The surface covered by this 75-residue minibinder was a largely helical, hydrophobic face of a DUF433 domain-containing protein from Runella, bordered by loops. All structures and outcomes described here were computed from models of the interface, not measured.

Target sequence: MQITNFSYIVADSGICQGLPRIKDTRITVSSILAHIAGGMSVGDLLVAFPQLSETAINEAIMFAAQRIQEIYIPLKAE

Starting binder: SAEEERRRVRRLKRFMRELVEEYSSEEEWDLVVRMILREAEELGLSRRVRDQVKEFLEIIPEGGIKVLRWLLERQ

Folding the sequences together gives this model.
Amino acid sequence: MQITNFSYIVADSGICQGLPRIKDTRITVSSILAHIAGGMSVGDLLVAFPQLSETAINEAIMFAAQRIQEIYIPLKAE
Amino acid sequence: SAEEERRRVRRLKRFMRELVEEYSSEEEWDLVVRMILREAEELGLSRRVRDQVKEFLEIIPEGGIKVLRWLLERQ
């Protein structure tokens, strides 16, 4: 199931416990963010996960950022 | 009212920022999640907003505290 406004983000109940993931992979949004938060660059991720693209990684970041910003449908940045 | 709800969400996000400054161990993620959800209830946030908070926290189970800190820094 594709997530609205994100071409590469999907979530399916039978795959990765329904966690959001990159389409056609088993790499979750959570895993991508954990690596970035741990200090990996996008370039480092592309080497470590050759099935990913820069576009897909950027979508994972934007997806999580949008979800925290949209708690109670935020009107403006805090 | 909607204005009050927005104010309470801002307070919850401030609480989350304080938590990720105090807790740094990934082993503490489950505790941090429980503290956030309890605070949302104590602040009087609606079920709908509390569910949105819960759903967001479920997106980042791997590296949770570190990821939450990273995301909050970019707001």

Initially, binder helix 1 met target I68, I71 and Y72, and helix 3 lay against target P20, F63, R67, I68 and I71. The following loop touched target L19, S30 and S31, while helix 4 covered target L33, A34, I36, A37, I61, A64 and I68. Each step edited the running best, at first the starting binder, and was compared with it.

Step 1 changed P to I at position 61, where the loop proline rested against target L19 and S30. The edit was predicted to impair binding. Binder I61 and I59 gained backbone hydrogen bonds to target S30, but the proline's packing disappeared. That packing, or the ring's restraint on the loop, probably mattered more.

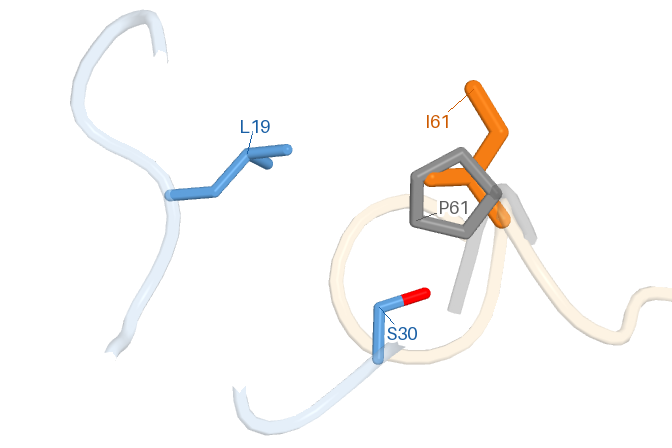
P to I at position 61, with the old side chain gray, the new one orange, and target L19 and S30 blue. The close-ups each come from a single predicted structure, whose polar contacts are dashed; the text goes by what most predictions agree on, which may be fewer bonds.

Step 2 changed R to N at position 48, a helix 3 site without a persistent target contact. Predicted binding was essentially unchanged, and the edit was not kept. The asparagine also stayed free of the target, which may explain the tolerance, although binder K13 gained packing against target I68.

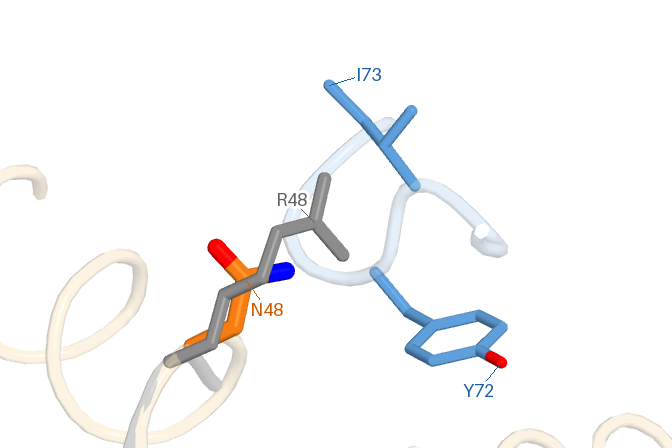
R to N at position 48, with target Y72 and I73.

Step 3 combined A to M at position 2 with K to R at position 13, both in helix 1. The alanine had no lasting contact, and the lysine hydrogen-bonded to the backbone of target I68. Together they were predicted to destabilize the complex. M2 reached target L75, and R13 packed against and hydrogen-bonded to target Y72. Binder P61 and L72 lost their packing with target S30 and I68, respectively, perhaps offsetting those gains.

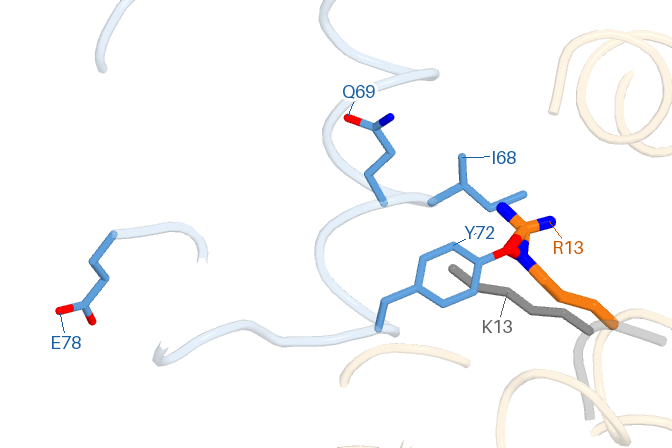
K to R at position 13, with target I68, Q69, Y72 and E78.

Step 4 changed P to S at position 61, replacing the ring that touched target L19 and S30. This variant was predicted to bind more weakly. Serine reproduced the backbone hydrogen bonds and lost packing seen with isoleucine. That such different side chains fared alike suggested a need for proline itself.

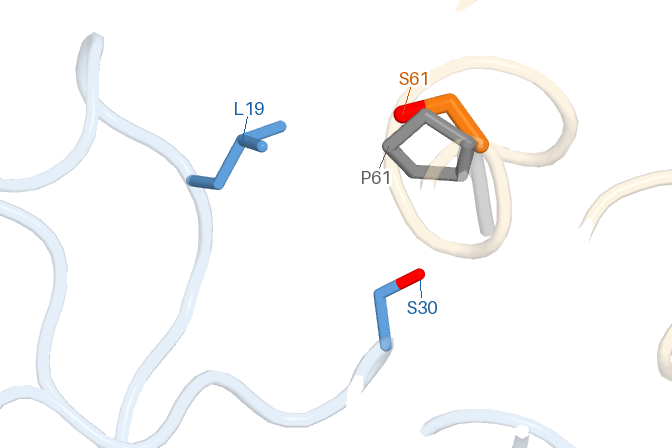
P to S at position 61, with target L19 and S30.

Step 5 paired R to N at position 17 in helix 1 with V to F at position 49 in helix 3. The arginine had no stable contact, and the valine grazed target I71. The pair was predicted to be harmful. F49 settled against target I71 while N17 remained unengaged, so the contacts did not explain the result.

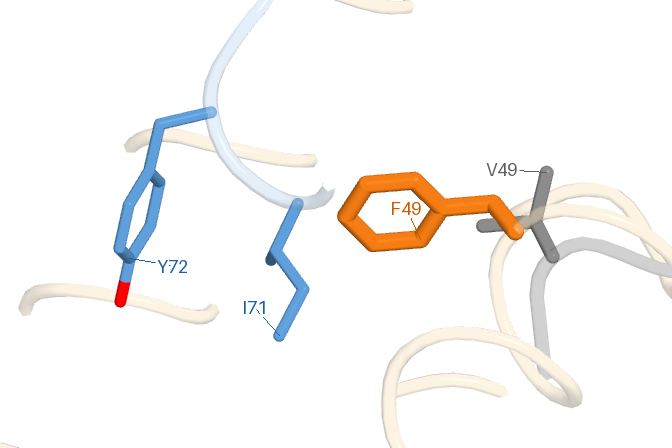
V to F at position 49, with target I71 and Y72.

Step 6 changed E to K at position 62. This loop glutamate lay against target S30 and S31, with a backbone hydrogen bond to S30. The edit was predicted to impair binding severely. The variant could not be placed reliably on the target, leaving its contacts unknown. Charge reversal was a plausible but unconfirmed cause.

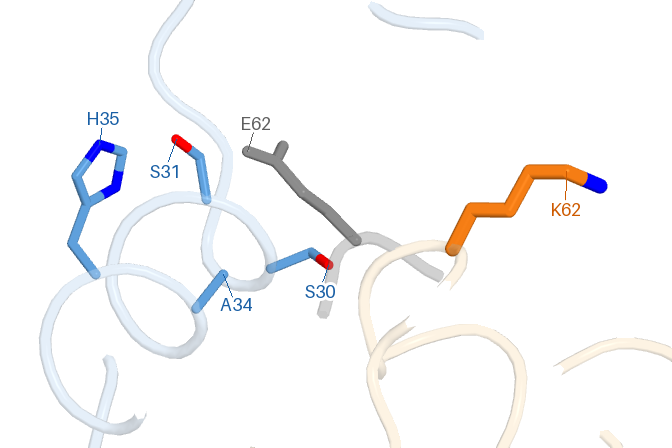
E to K at position 62, overlaid on the earlier design's pose, with target S30, S31, A34 and H35.

Step 7 combined P to S at position 61, beside target L19 and S30, with W to F at position 70, whose helix 4 tryptophan covered target I36, A37 and I61. Weaker binding was predicted. S61 behaved as before, and the smaller F70 ring reached only target I36. Binder K66 lost target A37, while K13 gained packing with target I68. Since the serine edit was unfavorable alone, any added cost of phenylalanine was uncertain.

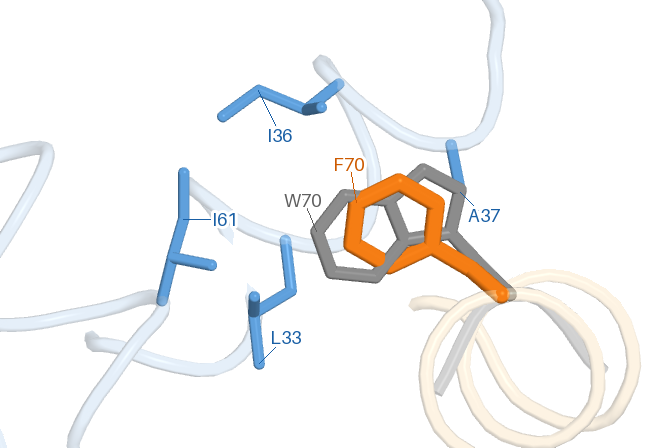
W to F at position 70, with target L33, I36, A37 and I61.

Step 8 changed K to L at position 13, where the lysine hydrogen-bonded to the backbone of target I68. The edit was predicted to improve binding, and the variant became the running best. Leucine lay against target Y72, although binder P61 lost its packing with target S30. Arginine had also reached Y72 in step 3, so the advantage may have come from a compact, uncharged side chain, which is cheaper to bury.

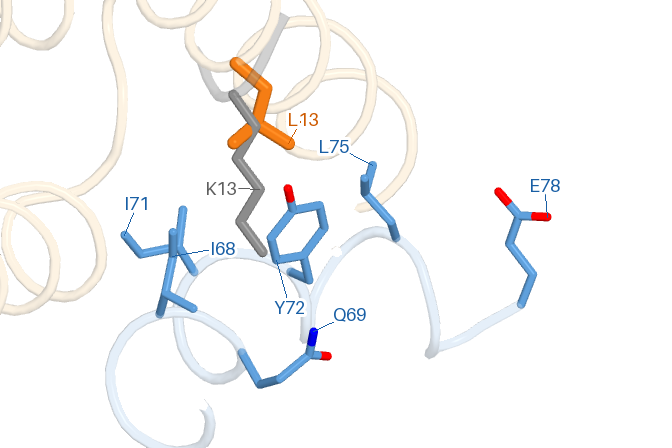
K to L at position 13, with target I68, Q69, I71, Y72, L75 and E78.

Step 9 paired R to E at position 6 in helix 1 with F to V at position 56 in helix 3. The arginine now touched target P74 and L75 and formed a salt bridge with target E78, and the phenylalanine met target R67, I68 and I71. The pair was predicted to be harmless but brought no gain and was not kept. E6 disengaged, whereas V56 retained the phenylalanine's partners. Binder R10 reached target Y72, and Q52 hydrogen-bonded to target E70 and the R67 backbone. Gains and losses may have cancelled.

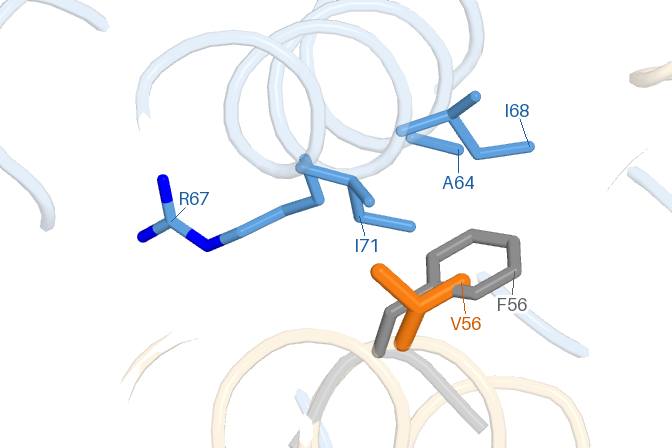
F to V at position 56, with target A64, R67, I68 and I71.

Step 10 changed R to S at position 10 in helix 1 and L to I at position 68 in helix 4. The arginine leaned on target L75, and the leucine brushed target I68. These edits were predicted to destabilize the complex. S10 only skimmed target Y72, and the new isoleucine held no regular contact, so lost packing at either site could have been responsible.

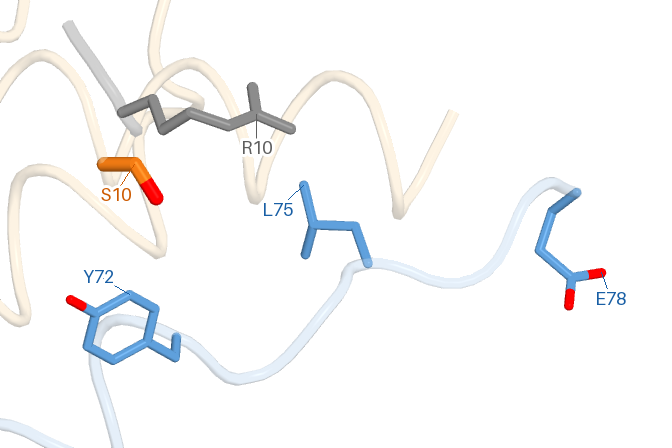
R to S at position 10, with target Y72, L75 and E78.

Step 11 combined R to Q at position 6 with F to M at position 56. The arginine engaged target P74, L75 and E78, and the phenylalanine target R67, I68 and I71. The variant was predicted to bind more weakly. M56 kept the same partners, but Q6 merely grazed target Y72. Binder L71 and Q75 replaced L72 against target I68, and P61 regained target S30. Losing the arginine's contacts without the Q52 hydrogen bonds of step 9 was a possible explanation.

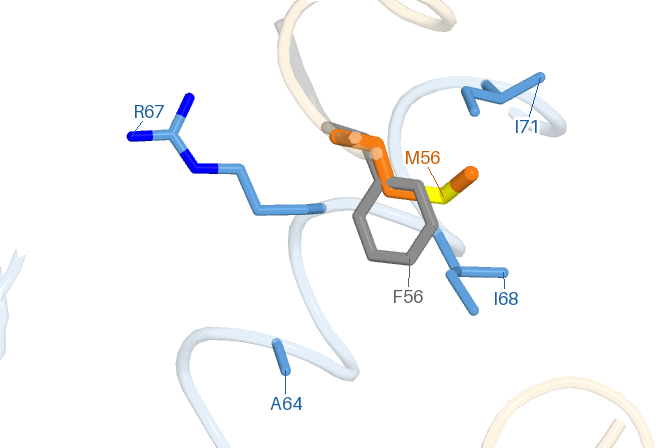
F to M at position 56, with target A64, R67, I68 and I71.

Step 12 paired D to E at position 30, a helix 2 site with no sustained contact, with F to V at position 56, against target R67, I68 and I71. The pair was predicted to stabilize the complex greatly, and both edits were carried forward. E30 remained unengaged, and V56 kept the existing partners. Binder Q52 again hydrogen-bonded to target E70 and the R67 backbone, and also met target I71. The smaller valine may have let helix 3 sit closer, this time with binder R6 intact, although neither edit was tested alone.

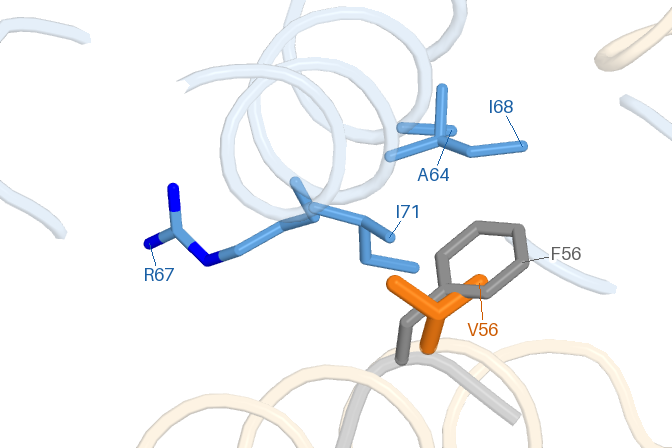
F to V at position 56, with target A64, R67, I68 and I71.

Step 13 changed Q to A at position 52 in helix 3 and V to T at position 67 in helix 4. The glutamine made the hydrogen bonds just described and touched target E70 and I71, while the valine met target L33 and A34. Tighter binding was predicted, and both edits joined the running best. A52 kept the packing without the hydrogen bonds, and T67 touched only target L33. Binder V49 gained target P74, while E62 lost a hydrogen bond to the target S31 backbone. The glutamine's bonds thus appeared dispensable, but the contacts did not clearly explain the gain.

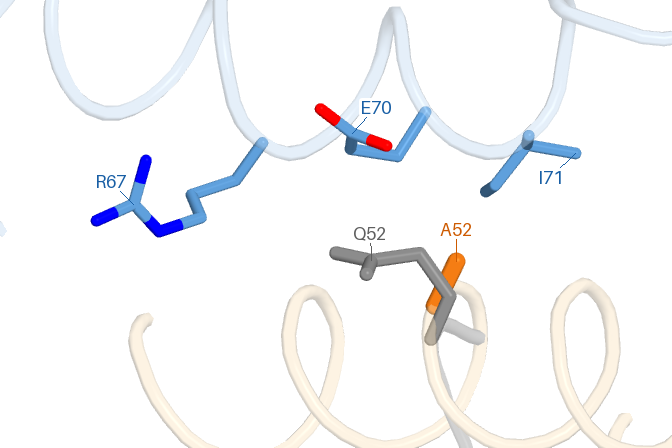
Q to A at position 52, with target R67, E70 and I71.

Step 14 combined R to E at position 48 with P to V at position 61. The arginine by now touched target I73 and hydrogen-bonded to the target E70 backbone, and the proline rested on target L19. The combination was predicted to be very harmful. E48 lost the arginine's contacts, whereas V61 kept target L19 and added a backbone hydrogen bond to target S30. Among other shifts, binder R17, I59 and L71 lost contacts with target Y72, P20 and A64, respectively, and binder E55 approached target E70. Repulsion between those glutamates and an altered loop could both have contributed.

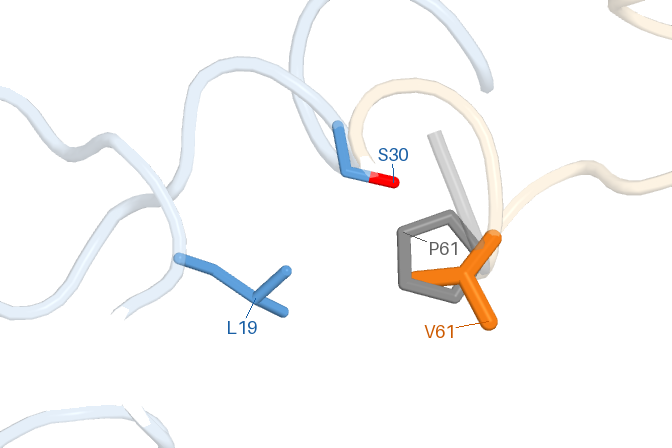
P to V at position 61, with target L19 and S30.

Step 15 changed Q to K at position 75, the binder's C-terminal residue, which lay against target I68 and Y72 and hydrogen-bonded to target Q69. The variant was predicted to bind much more weakly. Lysine made only glancing contact with target Q69 and Y72. A neutral amide apparently suited this partly hydrophobic site better, and a new hydrogen bond from binder E62 to target S30 did not compensate.

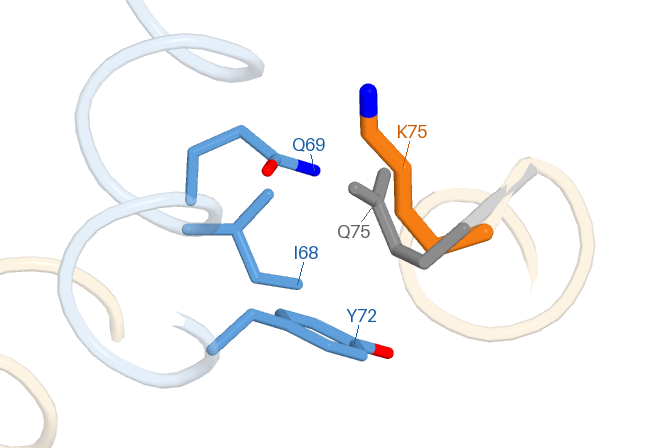
Q to K at position 75, with target I68, Q69 and Y72.

Step 16 paired R to E at position 6, beside target P74 and L75, with P to S at position 61, beside target L19. The edits were predicted to destabilize the complex markedly. E6 kept only target L75, and S61 again traded packing for a backbone hydrogen bond to target S30. Binder E5 and V9 lost target P74, and R10 lost target L75, although V9 gained target I71. A loosened helix 1 may have compounded the loss of proline.

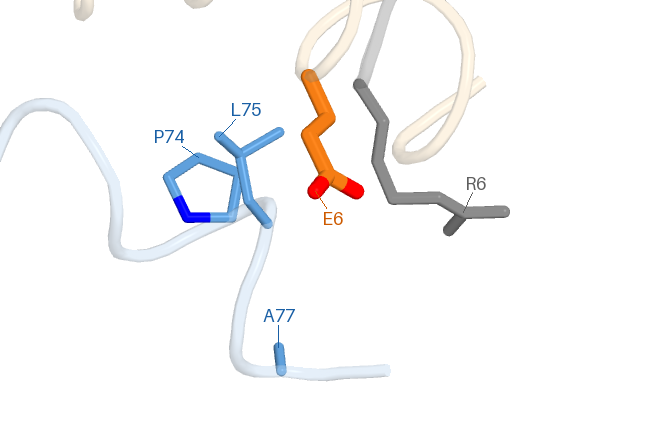
R to E at position 6, with target P74, L75 and A77.

The best design overall came from step 13. It carried K to L at position 13, D to E at position 30, Q to A at position 52, F to V at position 56 and V to T at position 67. Its interface was modelled with confidence, and it was predicted to bind far more tightly than the starting binder.

Final binder: SAEEERRRVRRLLRFMRELVEEYSSEEEWELVVRMILREAEELGLSRRVRDAVKEVLEIIPEGGIKTLRWLLERQ

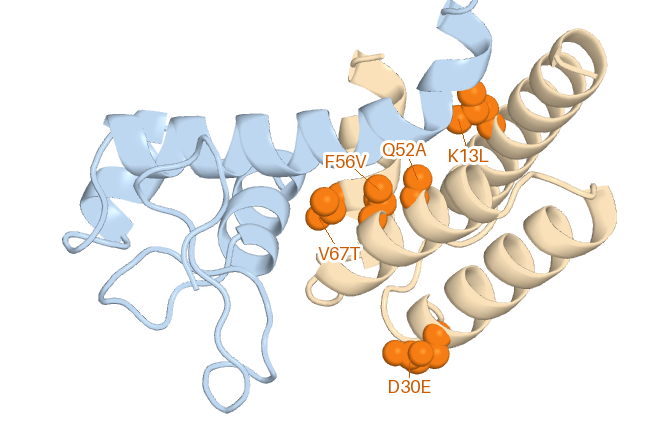
The final complex, with the target pale blue, the binder pale orange, and side chains that differ from the start as orange spheres.

Overall, the predictions favored compact nonpolar side chains along the target helix spanning R67 to Y72, supplied by binder L13, A52 and V56, though only L13 was tested alone. Binder I59, W70, L71 and L72 covered further hydrophobic surface. Around this core, the favored design kept arginines at binder positions 6, 10 and 48 against target I73 to L75, and glutamine at position 75 to hydrogen-bond with target Q69. In the binder loop, the predictions favored proline at position 61 beside target L19 and glutamate at position 62 beside target S30 and S31. They argued against replacing that proline even for extra hydrogen bonds, against lysine at positions 62 and 75, and, less certainly because the edits were paired, against removing arginines that touched the target.